# Fitting a minibinder to an archaeal J domain-containing protein

A lysine projects from a helix of this target, an archaeal J domain-containing protein. In the starting design, a 70-residue minibinder, its hydrocarbon stem lay against the binder's first helix while its charged tip met two aspartates.

Target sequence: MEQNIEVNGNKIFLKISPYSARLSIATYKRKAIDALAKIGIEQRYIDIQFGGGSGFRENSWAEMSWIVNGQEHKYRCDSQTKDVDNVAAIAQVIAQDSKAVRRGLKSFGQVMNQFRLDAPGTTPHQKTAREIIGVESYVNDMAYITFQYKQRAKELHPDSQNGDKEAMQKLNEALAELHKELNGDL

Starting binder sequence: SDEADQRAIESVDGILEHLAEEDDDYPPASAIADIEDAIARVNSSPDPDSRSSRVARAYYRQRLREVRAQ

A model of the two together, with the target as the first chain:
Amino acid sequence: MEQNIEVNGNKIFLKISPYSARLSIATYKRKAIDALAKIGIEQRYIDIQFGGGSGFRENSWAEMSWIVNGQEHKYRCDSQTKDVDNVAAIAQVIAQDSKAVRRGLKSFGQVMNQFRLDAPGTTPHQKTAREIIGVESYVNDMAYITFQYKQRAKELHPDSQNGDKEAMQKLNEALAELHKELNGDL
Amino acid sequence: SDEADQRAIESVDGILEHLAEEDDDYPPASAIADIEDAIARVNSSPDPDSRSSRVARAYYRQRLREVRAQ
């Protein structure tokens, strides 16, 4: 299954295997770690986390981080519906860049700067509508979402001591977005 | 059946080819680790003693021996 995804503002071509359902996350984690090890990054400085659902859940994700010269680097992938596929996507991206470094097509510094947390062009995480309202990514109960919205709205109300008009507008937009999502497309 | 056995063998071949494509140099140590993980996946499946699982495990073990002989 071929697709283009975006990593820190860069488009990358992925080929997600239909065989991933018969493989473990541990297999792809090892491949991602081995790819960085081939360019000199020790396993003890590498961490891979994953979460979210498989099956019908939304917001599946994986995140790889590592340390080089005291600086933290990070790659997060949430473009796939299954956690194993998000880890596989990370492994494929890291392997492509590791290969490019070993073949002299990119420098080590070029690749590390792409993933460094303070590097120019790193896209900050934008909050989802659920994050703005303060509910978990799997919540689809509109009554519960509305309850949480009302609690947040009390805190942000312009008449309160800590009122914030821009935050209140974002909260209203988030509720409207979820209302469209959960009450159906057109 | 012979058709089911062949499908299991073809599945193992497809999985091993995919794993090799994920690494550009694919040293024997990586292949050994991949095959061992694949066997562990079969062993932890819902029916690890099914005919297809036994065929897959046996074929993985054959491929593992071949890699170790290099």

This residue, target Lys31, sat between a patch formed by Tyr19, Leu23 and Tyr28 and a basic stretch including Lys38, Lys99 and Arg102. All structures and binding effects here came from prediction, with none tested in a laboratory. Each step made replacements in the baseline, the best binder up to that point.

## The first helix and the adjoining loop

Introducing Glu22→Asp and Asp23→Thr was predicted to lower binding sharply. Binder Glu22, at the end of the first helix, had rested against target Lys31, and Asp23 in the loop had formed a salt bridge with it. Shortening one and neutralizing the other may have loosened that hold, but the variant could not be placed reliably, so its contacts were unknown.

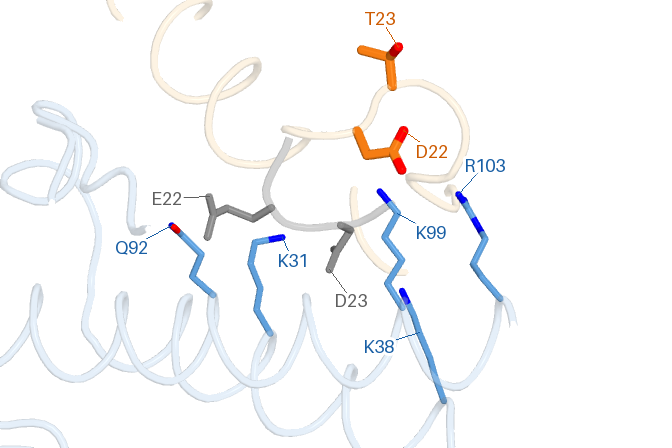
Glu22→Asp and Asp23→Thr laid onto the earlier pose near target Lys31 and Gln92, with old side chains gray, new ones orange and target residues blue. In every panel, a dashed line is a polar contact in that particular model; the text follows the consensus of the predictions, so the two can differ.

In the model, Gly14→Ala appeared to leave the binder better at binding. The glycine, in the first helix, had only grazed target Tyr19, whereas alanine packed against it, and binder Leu19 gained contact with target Thr27 and Tyr28. The added methyl probably filled a small gap and steadied the helix. Ala14 entered the baseline.

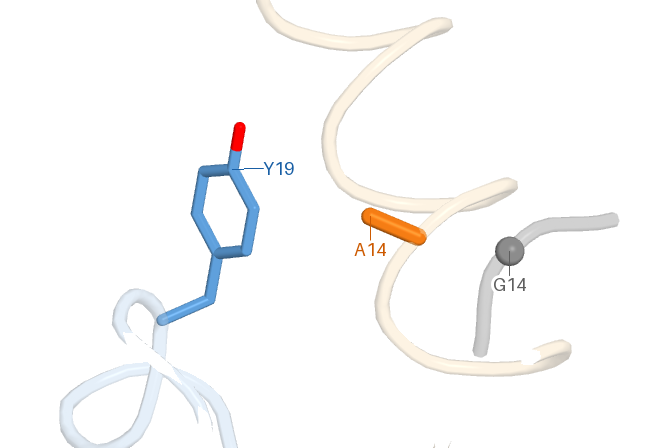
Gly14→Ala beside target Tyr19.

Relative to the baseline, Glu17→Ala with Glu22→Val seemed to favor complex formation. Binder position 17 made no lasting target contact in either form. Val22 gave up the glutamate's hydrogen bond to target Gln92 but still lay against Gln92 and Lys31, while binder His18 and Glu21 gained packing on target Ile16 and Lys15, respectively. A compact nonpolar group may have suited this spot, though the two effects could not be separated. Both replacements were kept.

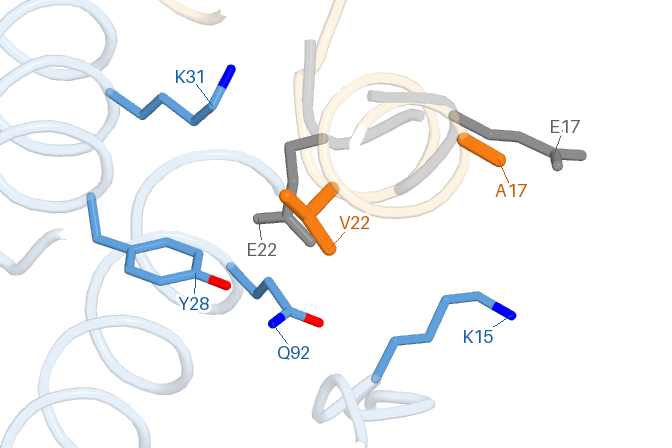
Glu22→Val and Glu17→Ala, with target Lys15, Tyr28, Lys31 and Gln92.

## The second helix

Applied to the baseline, Ala33→Leu strongly disfavored predicted binding. Both side chains touched target Arg30, but with leucine present, binder Asp37 lost its salt bridge to that arginine. The new contacts with target Lys15 and Ile16 also disappeared. The bulkier group plausibly crowded Arg30 away from its acidic partner, and Ala33 stayed.

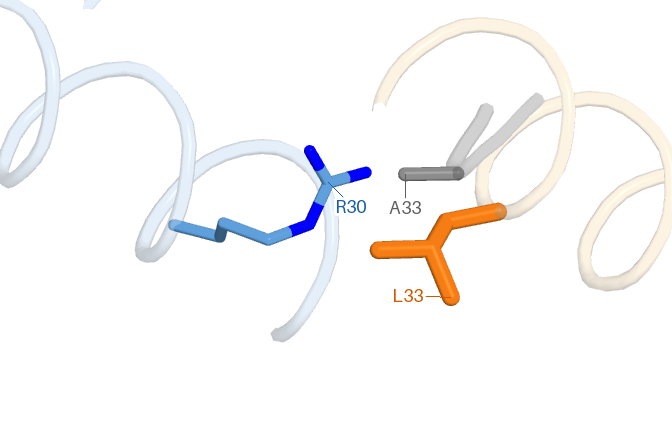
Ala33→Leu next to target Arg30.

## The edges of the interface and the third helix

Introducing Ser11→Ala and Pro27→Ser raised predicted binding. In the first helix, Ala11 retained the serine's packing on target Tyr19 without its hydrogen bond to Arg22. Loop position 27 had no stable target contact before or after. Binder Asp24 gained target Ala35, while Val22 slipped off target Lys31. These contacts did not clearly explain the gain, although alanine's preference for helices may have helped. The pair was carried forward.

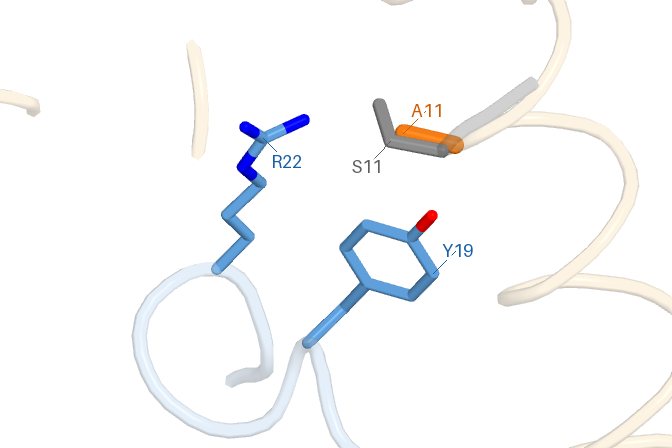
Ser11→Ala with target Tyr19 and Arg22.

In the model, Val67→Ala appeared to leave the binder worse at binding. Neither residue engaged the target from this third-helix position, yet binder His18 lost its hydrogen bond to target Tyr28 and Ile15 lost target Arg22, while other contacts formed. The effect was presumably indirect, perhaps through the binder's own packing. Val67 was retained.

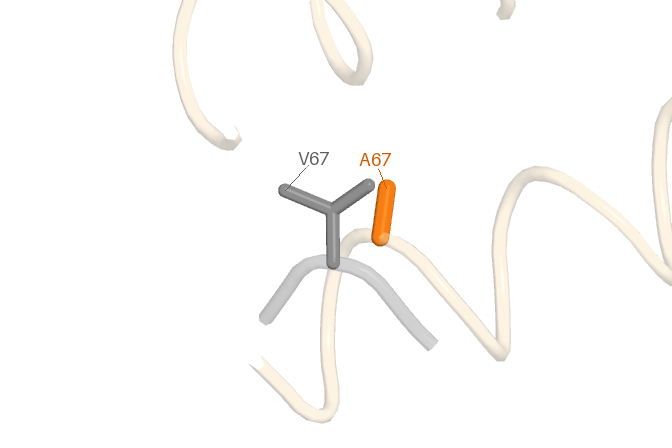
Val67→Ala, with no target residue close enough to draw.

## The center of the interface

Relative to the baseline, Leu19→Pro with Arg41→Ala seemed to disfavor complex formation greatly. Binder Leu19 had nestled among target Leu23, Thr27, Tyr28 and Lys31. Arg41, on the second helix, had hydrogen-bonded to the backbone of target Ala21 and lain along Arg22, Leu23 and Ser24. The model found no dependable arrangement for the variant. Proline disrupts helices and alanine lacks arginine's reach, so either could have been responsible.

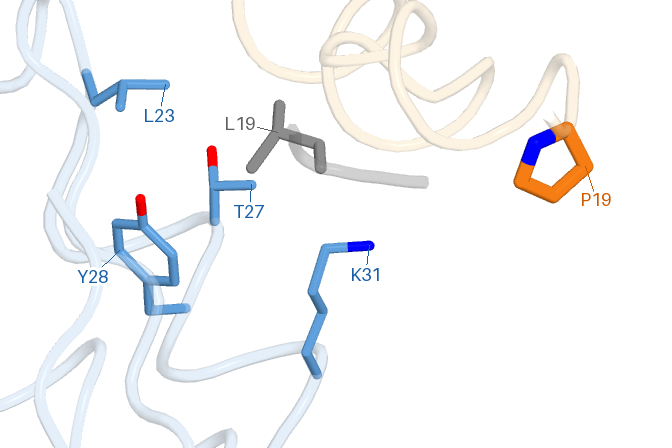
Leu19→Pro laid onto the earlier pose, among target Leu23, Thr27, Tyr28 and Lys31.

Applied to the baseline, Leu19→Gln with Glu21→Arg was also computed to disfavor binding heavily. Again, no trustworthy pose emerged. Glutamine put a polar amide where leucine had been enclosed, and arginine put a positive charge where binder Glu21 had paired with target Lys15. Both were plausible liabilities, and neither was adopted.

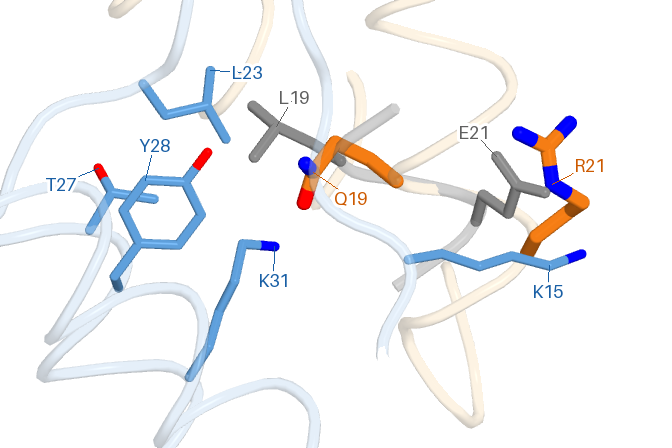
Leu19→Gln and Glu21→Arg, with target Lys15, Leu23, Thr27, Tyr28 and Lys31.

Introducing His18→Tyr and Asp23→Glu was predicted to cause a large drop in binding. Binder His18 had touched target Lys15 and Ser17 and hydrogen-bonded to Tyr28; the tyrosine kept Lys15 but bonded to Gln92 instead. Glu23 preserved the salt bridge with target Lys31. The binder shifted, however, and its Leu19 left target Thr27 and Tyr28, suggesting that the longer side chains did not fit the original seating.

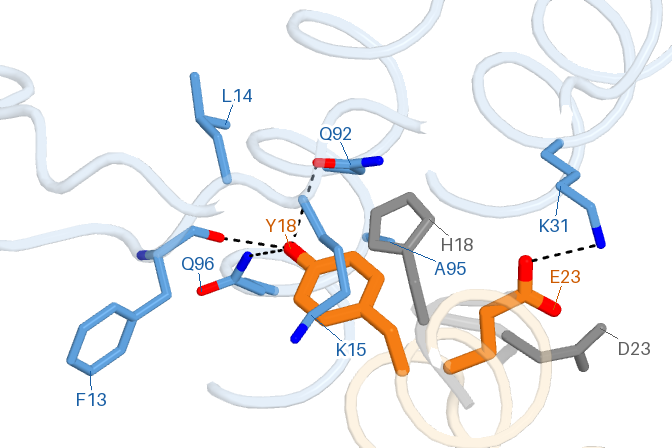
His18→Tyr and Asp23→Glu, with the old binder laid onto the new pose near target Lys15, Lys31 and Gln92.

## The acidic loop

In the model, Asp23→Ala with Asp25→Asn appeared to leave the binder far worse at binding. The aspartates had formed salt bridges with target Lys31 and Lys38, respectively. Their replacements managed only hydrogen bonds involving backbone, Ala23 with target Lys99 and Asn25 with Lys38. Removing two negative charges beside so basic a surface was the likely cost, and the baseline kept both.

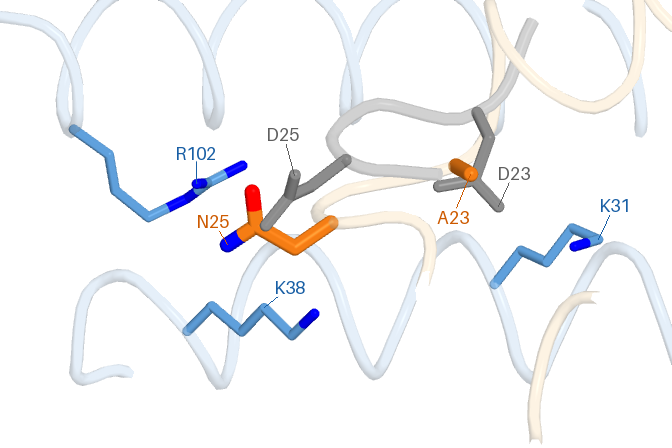
Asp25→Asn and Asp23→Ala, with target Lys31, Lys38 and Arg102.

## The facing surfaces of the first two helices

Relative to the baseline, Ile15→Glu with Arg41→Gln seemed to disfavor complex formation severely. Binder Ile15 had covered target Tyr19, Arg22 and Leu23; glutamate kept only Leu23 and added a hydrogen bond to Tyr28. Gln41 touched just target Ser24, losing the bond to the Ala21 backbone, and the pose moved. A charge on this largely nonpolar patch and a shorter reach from the second helix may both have contributed.

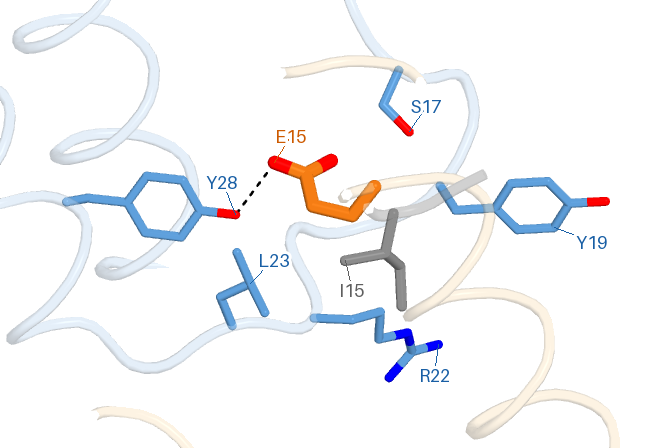
Ile15→Glu with target Ser17, Tyr19, Arg22, Leu23 and Tyr28.

Applied to the baseline, Val22→Met with Asp34→Ser markedly disfavored predicted binding. Where valine had touched only target Gln92, methionine also reached Tyr28, Lys31, Ala91 and Ala95. However, Ser34 merely brushed target Lys31, whereas the aspartate had bridged to both Arg30 and Lys31. Binder Leu19 also lost its backbone hydrogen bond with that lysine. The broader packing apparently could not offset these losses, or itself disturbed the fit.

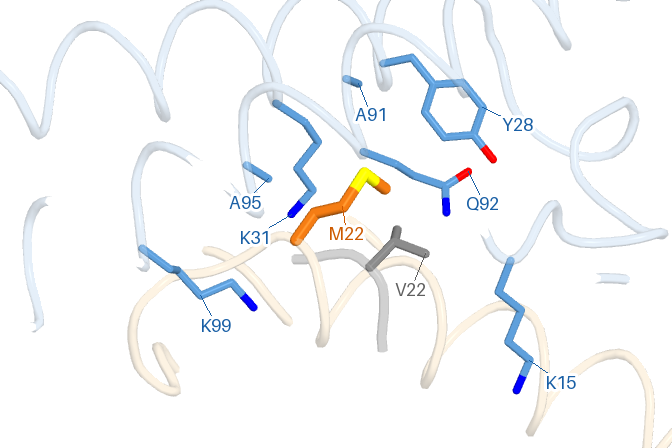
Val22→Met among target Tyr28, Lys31, Ala91, Gln92 and Ala95.

Introducing Ala38→Leu lowered predicted binding substantially. The alanine, on the second helix, had made no persistent target contact, while leucine pressed on target Arg22 and Leu23. The binder moved, breaking its contacts from Ile15 to target Arg22, His18 to Tyr28 and Leu19 to Thr27. The leucine probably acted as a wedge, showing how a new contact could cost established ones.

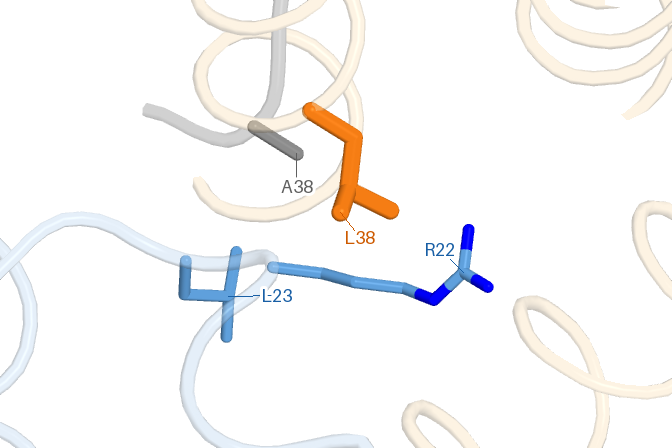
Ala38→Leu against target Arg22 and Leu23.

In the model, Leu19→Phe with Asp34→Ile appeared to leave the binder much worse at binding. Phenylalanine retained target Leu23, Tyr28 and Lys31 but lost Thr27 and the backbone hydrogen bond. Ile34 traded both of the aspartate's salt bridges for packing on target Leu23, and the pose shifted. Extra hydrophobic bulk seemed a poor substitute for close fit and charge pairing. The baseline remained unchanged.

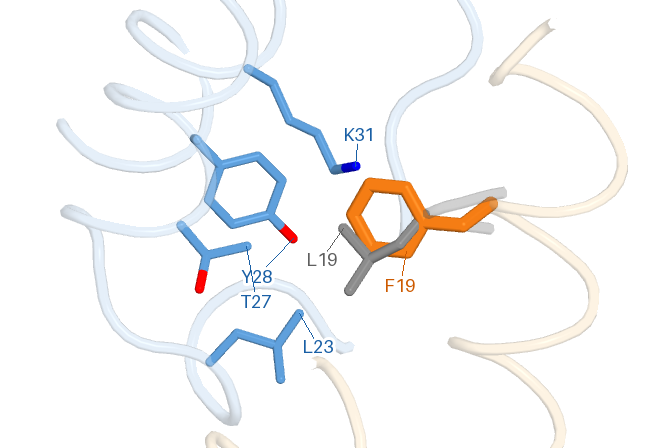
Leu19→Phe with target Leu23, Thr27, Tyr28 and Lys31.

## The two flanks of the site

Relative to the baseline, Ala11→Ile with Asp24→Trp seemed to leave complex formation about unaffected. Ile11 added target Arg22 to its contact with Tyr19. Binder Asp24 had formed salt bridges with target Lys38 and Arg102; tryptophan instead spread over Ala35, Lys38, Ala95, Lys99 and Arg102 and hydrogen-bonded to Ser98. Binder Asp25 lost its bridge to target Lys38 too. New packing may have balanced the lost charge pairs, and the pair was not adopted.

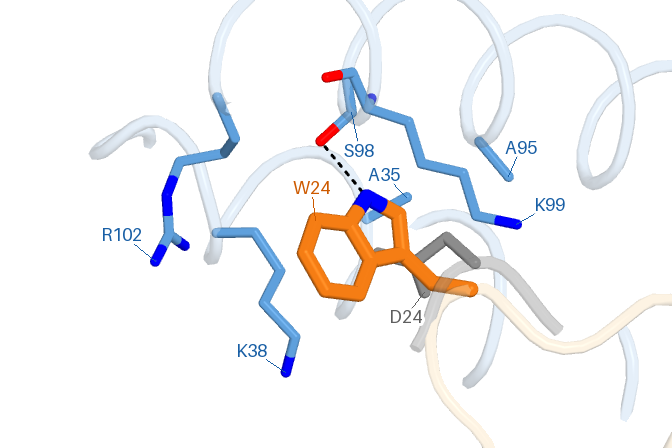
Asp24→Trp with target Ala35, Lys38, Ala95, Ser98, Lys99 and Arg102.

## The whole interface

The best design carried Ser11→Ala, Gly14→Ala, Glu17→Ala, Glu22→Val and Pro27→Ser. Its interface was modelled confidently, and its predicted binding was far better than that of the start.

Final binder sequence: SDEADQRAIEAVDAILAHLAEVDDDYSPASAIADIEDAIARVNSSPDPDSRSSRVARAYYRQRLREVRAQ

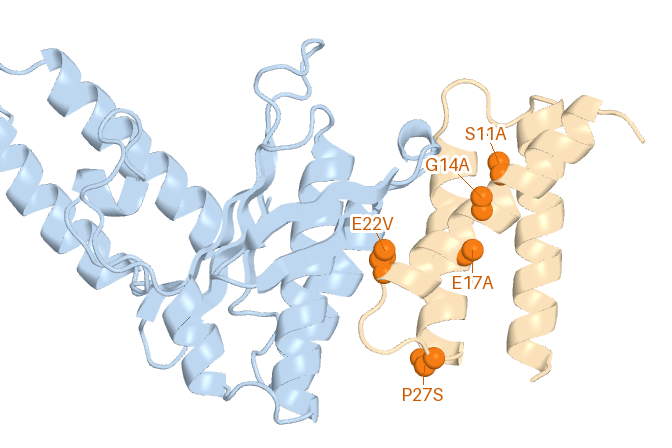
The final complex, with the target pale blue, the binder pale orange and side chains that differ from the start as orange spheres.

The predictions favored a snug nonpolar face on the binder's first helix: alanine at 14 against target Tyr19, isoleucine at 15 over Tyr19 and Leu23, and leucine at 19 between Leu23, Tyr28 and Lys31. Alanine at 11 and valine at 22 were compatible with that face, and His18 supplied a hydrogen bond to target Tyr28.

Around it, they favored acids facing the target's basic residues: binder Glu21 for Lys15, Asp23 and Asp34 for Lys31, and Asp34 and Asp37 for Arg30. Binder Arg41 anchored the edge at the target's Ala21 backbone. Many of these preferences rested on paired replacements, so individual contributions remained uncertain. The acidic contacts of binder Asp24 and Asp25 seemed more negotiable, since a variant with tryptophan at 24 did about as well.

The models argued against leucine in place of the small alanines at binder positions 33 and 38, and against trimming Val67. They also disfavored every variant that replaced Ile15, His18 or Leu19, or removed the charge at 23 or 34.